# Mutating a minibinder against a lactococcin 972 family bacteriocin

The target was a lactococcin 972 family bacteriocin from Actinomycetaceae.

Target sequence: MVLPAQATTTSDNPVPSTTQSEITDDQIQPAWLAYGPLKQYPVEGGTWEYGFWNARVRSYYTVGRCHGSTVRMDNRTKESIRTKAHQKSVAELWAVQHPWAKDRYNYWICK

Starting binder sequence: QNITFSSRDRRRLMRLLEKLLREYQPKIAEARREAREESGGGASEEDLDESNEAVRAVFLEFYRQQQRIIQRAAEEAQQ

This is the structural model for those sequences.
Amino acid sequence: MVLPAQATTTSDNPVPSTTQSEITDDQIQPAWLAYGPLKQYPVEGGTWEYGFWNARVRSYYTVGRCHGSTVRMDNRTKESIRTKAHQKSVAELWAVQHPWAKDRYNYWICK
Amino acid sequence: QNITFSSRDRRRLMRLLEKLLREYQPKIAEARREAREESGGGASEEDLDESNEAVRAVFLEFYRQQQRIIQRAAEEAQQ
Repeated sequence: MVLPAQATTTSDNPVPSTTQSEITDDQIQPAWLAYGPLKQYPVEGGTWEYGFWNARVRSYYTVGRCHGSTVRMDNRTKESIRTKAHQKSVAELWAVQHPWAKDRYNYWICK
Repeated sequence: QNITFSSRDRRRLMRLLEKLLREYQPKIAEARREAREESGGGASEEDLDESNEAVRAVFLEFYRQQQRIIQRAAEEAQQ
């Protein structure tokens, strides 16, 4: 499935190469939302999954100790509840792509 | 992105996108509810979003509309 990102003009800029990668949701421009799901394995352990897909910016974290996660979209912030070991923490916000989008994703360990 | 938007064009684009999101939230919810009934009530939202044809179709349509709005705004900003 190819969904071209059309925020880019066709006349005066390098064309984003959406046809050169296998993408289920179209992403354009580094300054826009981070297309997900993206996965990392923090030094604190576990699996951190984050990014923008299916109309939400998301931060999910699963680890063998008390933890949580956070997402920020523009001026909005969502923080998960304190989450038990081995359960997935959930932080999500409804979002749309736009040229000035600012998304930020974090995970954390309970004190 | 090299397109320069006036303050008015930027506000208009943001209003259109926010309206689109508000329109699609209930459509997504309804599609999920119907899909959950079809599956006997056991499937998670994540499972439905990924595997259920009707739910995926609503997300795809949302994405297409989002891109159309952005593309039109970008074309108008270039005039």

All structures and mutation effects described here were computed, and none was measured in the laboratory.

## Candidate 1

The binder received glycine in place of Met14, a first-helix residue that lay against target His98 and Trp100. Predicted binding was greatly reduced, and the mutation was dropped. The binder could no longer be placed reliably, probably because glycine removed the side chain covering those rings and may also have loosened the helix.

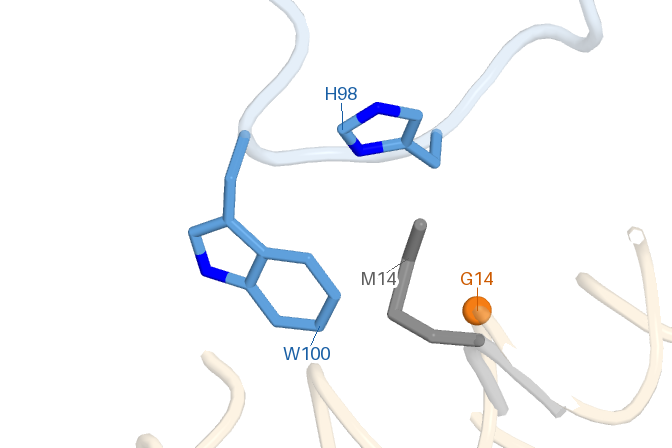
Glycine (orange) in place of Met14 (gray), overlaid on the earlier pose, with target His98 and Trp100 in blue. Dashes in these pictures mark polar contacts in a single prediction; some don't hold up in repeat predictions, and the text doesn't count them.

## Candidate 2

Tyrosine went in place of Phe62, which contacted target Ala55 and Val96 from the binder's third helix. This candidate heavily underperformed the starting design in silico, and its binding mode was uncertain. Tyrosine adds only a hydroxyl, so the likely cost was burying a polar group against two nonpolar residues.

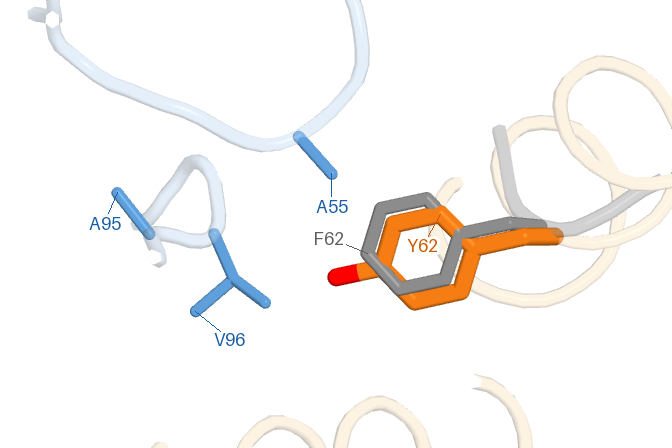
Tyrosine in place of Phe62, overlaid on the earlier pose beside target Ala55, Ala95 and Val96.

## Candidate 3

This candidate combined arginine in place of Gln1, which had no lasting target contact, with isoleucine in place of Leu21, which met target Trp94, Ala95 and Val96 from the first helix. The predicted effect was negative, and no dependable complex emerged. Isoleucine branches closer to the backbone and may have fitted less well, although the two mutations were not separated.

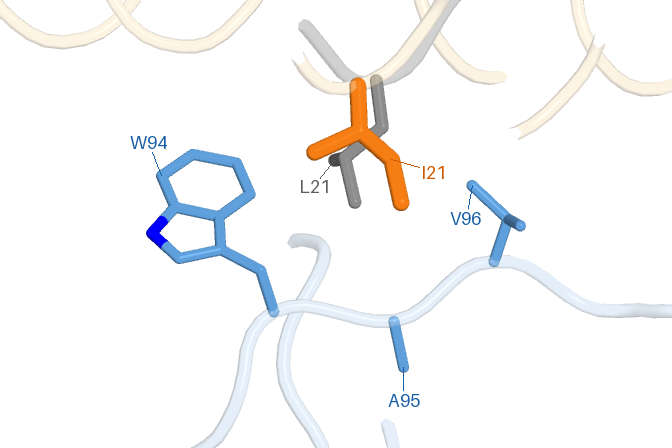
Isoleucine in place of Leu21, with target Trp94, Ala95 and Val96.

## Candidate 4

Tryptophan in place of Phe5, a loop residue resting on target Trp100, came with proline in place of the binder's Arg56, a third-helix residue without a regular target partner. Predicted binding was reduced. Trp5 still reached target Trp100, but the binder moved and its Phe62 left target Ala55. Either a proline-distorted helix or the bulkier ring could have been responsible.

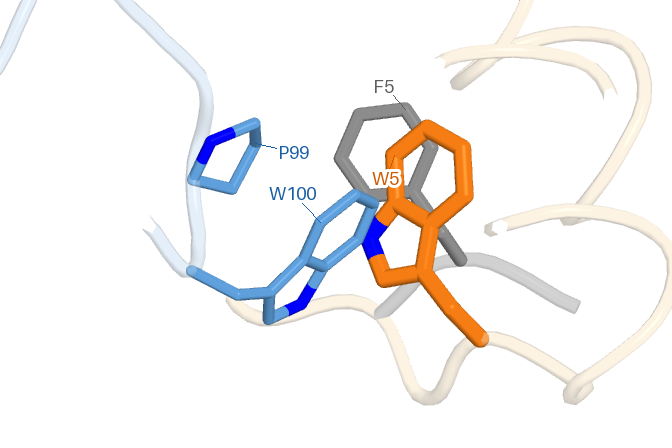
Tryptophan in place of Phe5, near target Pro99 and Trp100.

## Candidate 5

The third helix took methionine in place of Tyr63 and arginine in place of Gln66. Tyr63 had no consistent contact, whereas Gln66 sat against target Val96 and Gln97 and hydrogen-bonded to the latter's backbone. The predicted effect was strongly negative, leaving the binder's position unresolved. A long, charged arginine may have suited this close backbone approach poorly, though methionine could also have contributed.

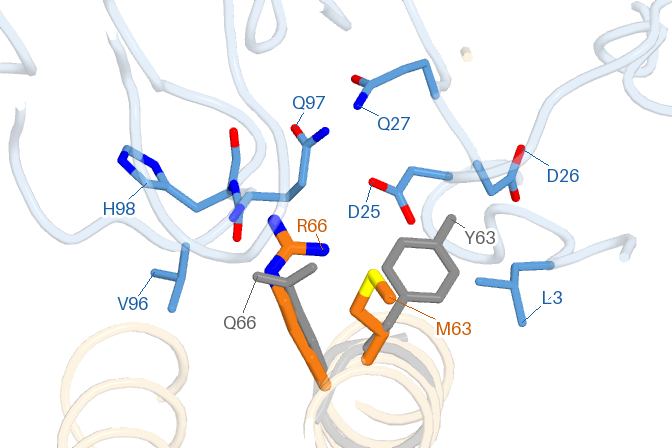
Methionine and arginine in place of Tyr63 and Gln66, overlaid on the earlier pose with target residues including Gln27, Val96 and Gln97.

## Candidate 6

Serine was tried in place of Gln25, a first-helix residue lying against target Trp94. Predicted binding was sharply reduced, with no trustworthy docking arrangement. Serine was probably too short to cover the indole ring, and it also favors helices less than glutamine does.

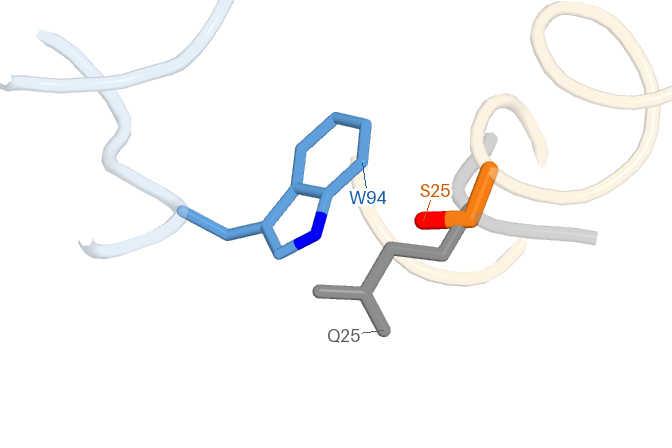
Serine in place of Gln25, beside target Trp94.

## Candidate 7

Lysine in place of Phe59 was paired with serine in place of Gln66. From the third helix, Phe59 had covered target Asn54 and Ala55, while Gln66 had engaged target Val96 and Gln97. The pair underperformed in silico by a wide margin, and the interface was poorly defined. Charging a nonpolar contact and shortening a hydrogen-bonding side chain were both plausible costs.

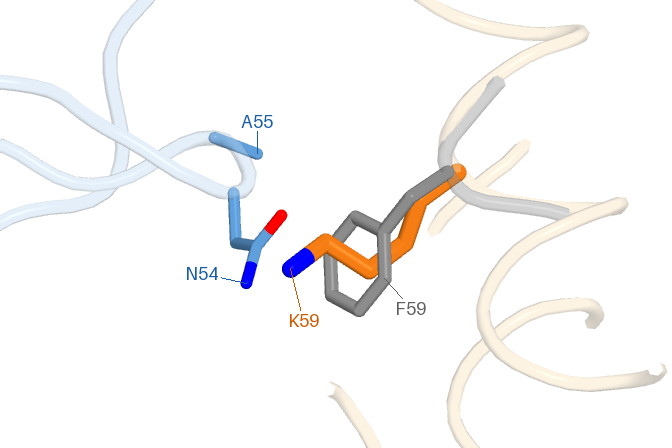
Lysine in place of Phe59, overlaid on the earlier pose with target Asn54 and Ala55.

## Candidate 8

The mutations were arginine in place of Phe5, the loop's contact with target Trp100, and methionine in place of Gln78, which had no stable partner at the end of the third helix. A large negative effect was predicted, and the binder found no convincing placement. Losing the aromatic pairing seemed the likelier cause, but it was not tested alone.

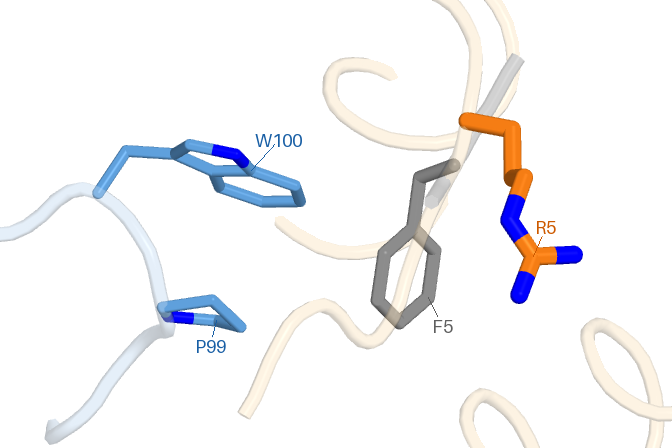
Arginine in place of Phe5, overlaid on the earlier pose with target Pro99 and Trp100.

## Candidate 9

Lysine went in place of Tyr63 and leucine in place of Gln71, two third-helix positions that did not consistently touch the target. Predicted binding was essentially unchanged, so the starting sequence remained the best design so far. Lys63 only grazed target Tyr35 and Leu71 found no partner, suggesting that both were peripheral in this pose.

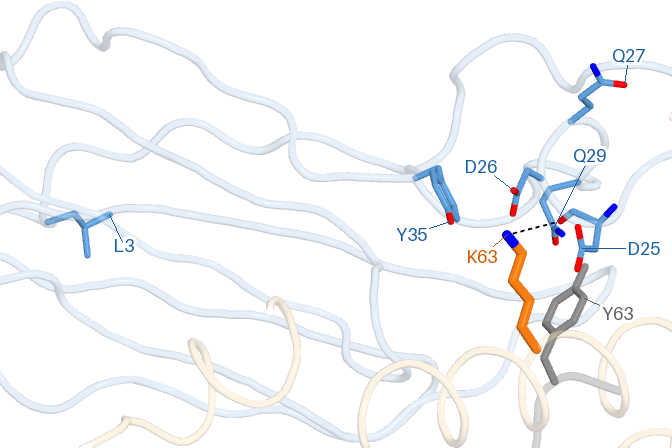
Lysine in place of Tyr63, with target residues including Asp25, Asp26 and Tyr35.

## Candidate 10

The second helix received glutamate in place of Asp49, which had only brushed target Asn54 and Arg58. Predicted binding improved, making this the best design so far. In a shifted pose, Glu49 hydrogen-bonded to target Asn54 and formed salt bridges with target Arg56 and Arg58. The extra methylene probably brought the same negative charge within reach of these arginines, which lie side by side on a strand.

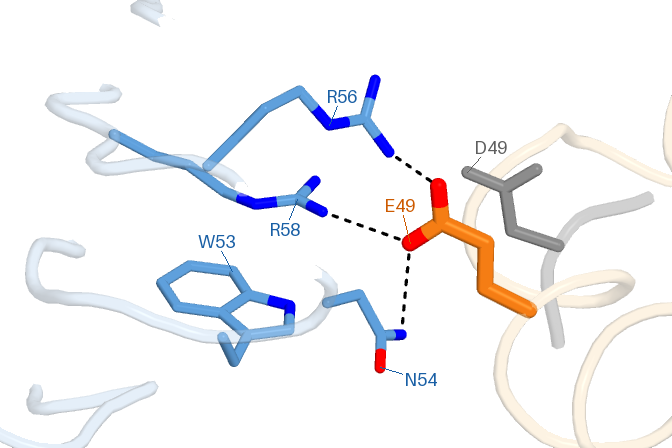
Glutamate in place of Asp49, with target Trp53, Asn54, Arg56 and Arg58.

## Candidate 11

The Glu49 design was given lysine in place of Gln25, which touched target Trp94, and arginine in place of Gln66, which touched target Val96 and Gln97. The combination strongly underperformed in silico and was discarded. Both new residues kept those neighbors, but the binder shifted. Its position 66 lost the hydrogen bond to the target Gln97 backbone, while its Tyr63 gained one to the target Asn54 backbone. That cast suspicion on arginine without isolating it.

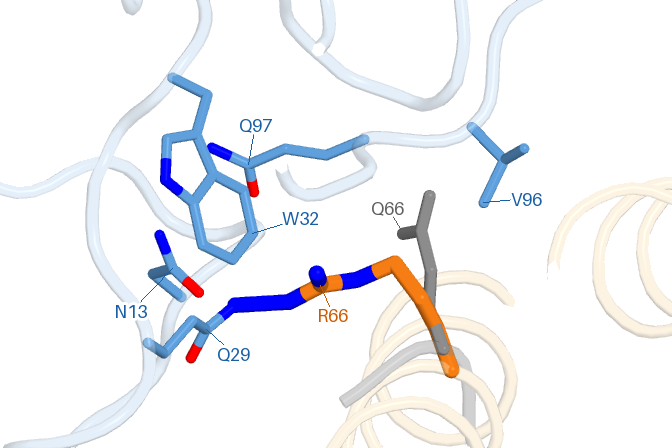
Arginine in place of Gln66, with the old binder overlaid on the new pose near target Trp32, Val96 and Gln97.

## Candidate 12

Lysine was put in place of Arg10, which leaned on target Trp100 from the first helix. The predicted effect was positive, and Lys10 joined Glu49 in the best design so far. Lysine kept the Trp100 contact, and the pose adjusted so that binder Phe5 also reached target Pro99. A slimmer side chain may have let the binder settle more closely around this loop.

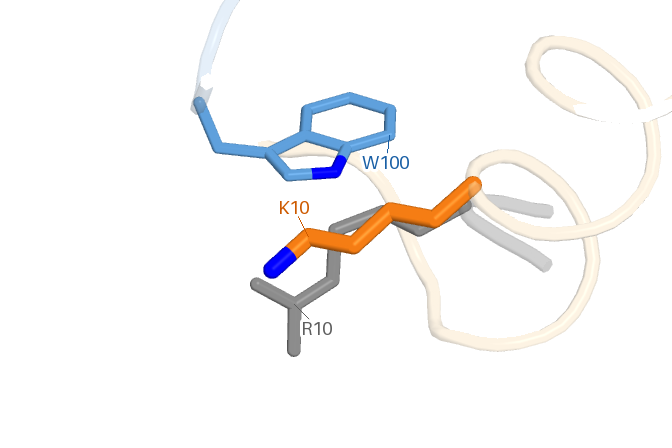
Lysine in place of Arg10, beside target Trp100.

## Candidate 13

This candidate carried arginine in place of Ile28, a first-helix contact with target Trp94, and tyrosine in place of Phe59, which met target Asn54 and Ala55. It underperformed the best design so far in silico. The binder adopted a different pose, with Arg28 lacking a steady partner and Tyr59 against target Trp94, Ala95 and Val96. Added polarity at either nonpolar contact may have disfavored the earlier arrangement.

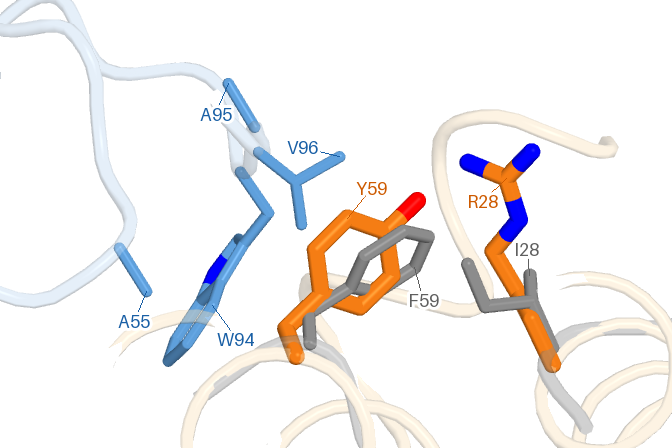
Tyrosine and arginine in place of Phe59 and Ile28, with the old binder overlaid on the new pose near target Ala55, Trp94, Ala95 and Val96.

## Candidate 14

Glutamate in place of Met14, the partner of target His98 and Trp100, accompanied aspartate in place of Glu45, a second-helix residue with no persistent contact. Predicted binding was greatly reduced, and the complex could not be modelled with confidence. As with glycine earlier, losing methionine's nonpolar cover over the rings was a likely cause, here perhaps compounded by burying a charge.

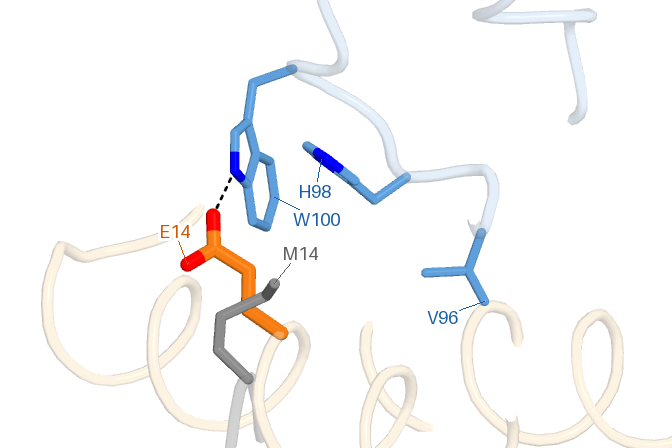
Glutamate in place of Met14, with target Val96, His98 and Trp100.

## Candidate 15

Arginine in place of Gln66 was now tested alone, at the contact with target Val96 and Gln97. The predicted effect was strongly negative. Arg66 retained both neighbors and even the backbone hydrogen bond, but the binder moved: its Phe5 left target Pro99, its Leu21 left target Val96, and its Glu46 lost a salt bridge to target Lys88. New packing between binder Glu49 and target Asn54 did not compensate. The difficulty therefore seemed to lie in accommodating arginine, whether or not the hydrogen bond survived.

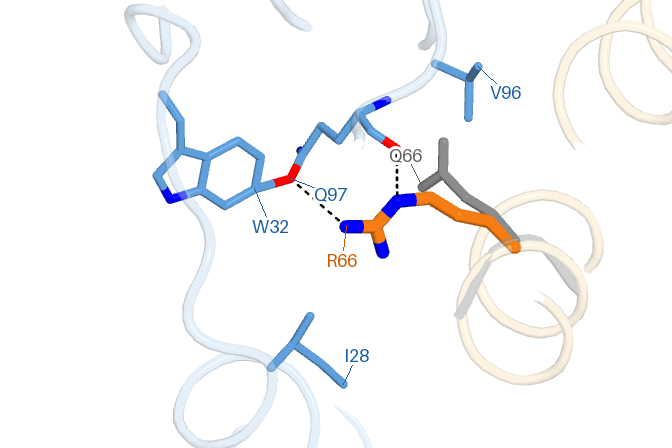
Arginine in place of Gln66, with the old binder overlaid on the new pose beside target Ile28, Trp32, Val96 and Gln97.

## Candidate 16

Leucine went in place of Phe59, whose ring had spanned target Asn54 and Ala55. In silico, the candidate underperformed severely. Leu59 reached only Asn54, the pose shifted, and binder Phe5 lost target Pro99. Hydrophobicity alone was apparently insufficient, and a preference for a broad, nonpolar ring would also fit the paired lysine and tyrosine results.

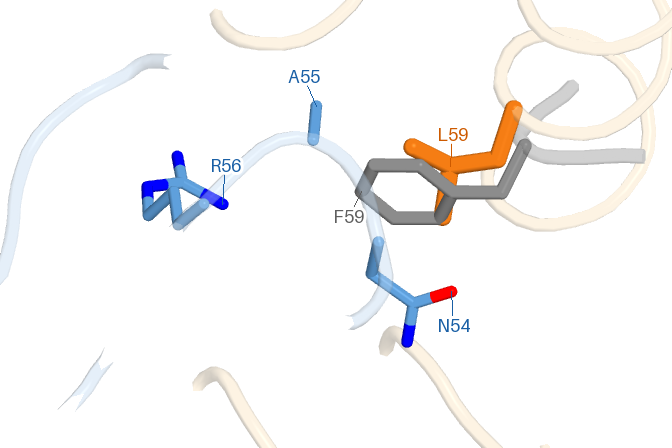
Leucine in place of Phe59, with target Asn54, Ala55 and Arg56.

## Candidate 17

The third helix took methionine in place of Ile70, which rested against target Trp32. Predicted binding was much reduced. Met70 touched target Pro99 instead, and the repositioned binder lost the salt bridge from its Glu46 to target Lys88. Compact, branched isoleucine may have held this end of the interface better than a flexible chain could.

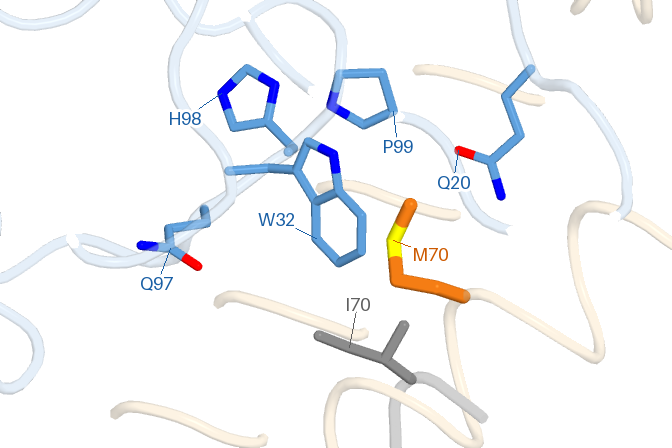
Methionine in place of Ile70, with target residues including Trp32, Gln97 and Pro99.

## Candidate 18

Methionine was introduced in place of Leu17, a first-helix neighbor of target Val96. The predicted effect was negative. Met17 preserved that contact, but binder Leu21, one turn along, lost target Ala95. The change in shape may have disturbed how the adjoining side chains fitted together.

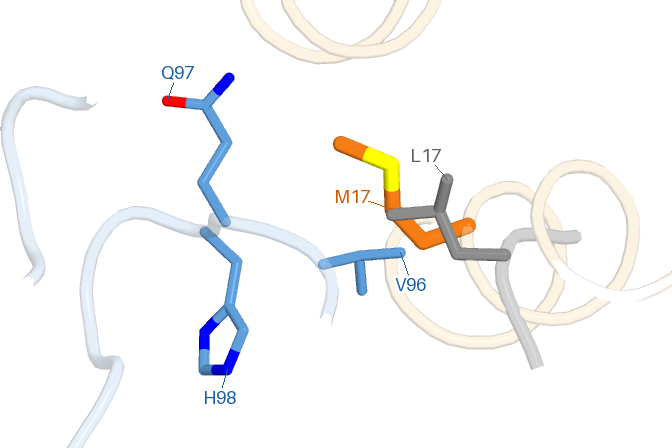
Methionine in place of Leu17, near target Val96, Gln97 and His98.

## Candidate 19

Lysine in place of Gln25, beside target Trp94, was combined with aspartate in place of Glu45, which had no regular target partner. This candidate outperformed the best design so far in silico, and both mutations were kept. Lys25 lay against Trp94, plausibly using the methylene stretch that serine lacked. Asp45 made no lasting contact, and binder Glu49 lost its hydrogen bond to target Asn54. The contacts did not explain the gain, and neither mutation could be credited alone.

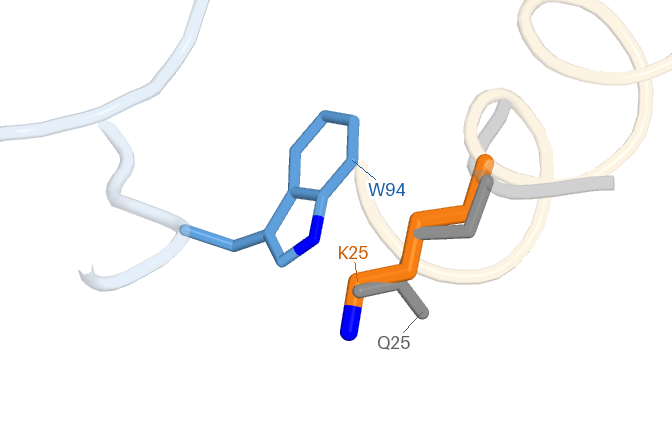
Lysine in place of Gln25, next to target Trp94.

## The final design and what the predictions favored

Candidate 19 was the best design overall, with predicted binding greatly improved over the start and a confidently modelled interface. It carried lysine in place of both Arg10 and Gln25, aspartate in place of Glu45, and glutamate in place of Asp49.

Final binder sequence: QNITFSSRDKRRLMRLLEKLLREYKPKIAEARREAREESGGGASDEDLEESNEAVRAVFLEFYRQQQRIIQRAAEEAQQ

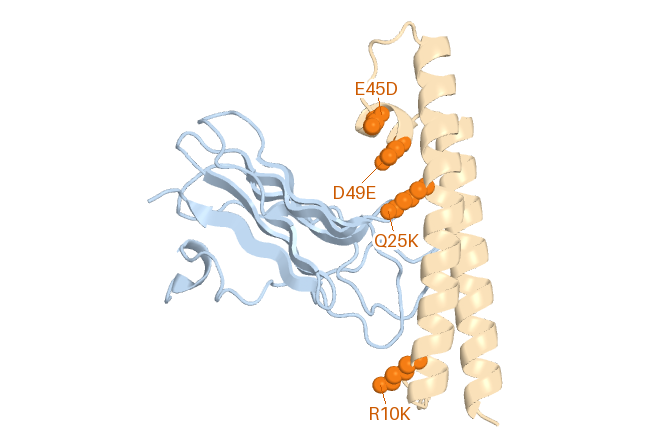
The final complex, with the target pale blue, the binder pale orange and side chains that differ from the start as orange spheres.

The predictions favored close-fitting, largely nonpolar cover for the target stretch from Trp94 to Trp100. Binder Phe5, Leu13 and Met14 surrounded its Trp100 end, Leu17 and Leu21 met target Val96, and Leu21 and Ile28 met target Trp94. Lysines suited binder positions 10 and 25, probably because their long chains could lie along the tryptophans.

On the binder's third helix, the preferred residues were phenylalanine at 59 and 62 against target Asn54 and Ala55, glutamine at 66 for the target Gln97 backbone, and isoleucine at 70 against target Trp32. The second helix supplied complementary charge, with Glu46 pairing with target Lys88 and hydrogen-bonding to target Tyr60, and Glu49 long enough to reach target Arg56 and Arg58.

The predictions argued against very short side chains at binder positions 14 and 25, a hydroxyl on the ring at 62, and arginine at 66. Charges at 5, 14, 28 and 59 and a helix proline at 56 also looked unfavorable, although each was seen only alongside another mutation. Even leucine at 59 or methionine at 17 or 70 reduced predicted binding, suggesting that this target called for a matching shape as well as hydrophobicity.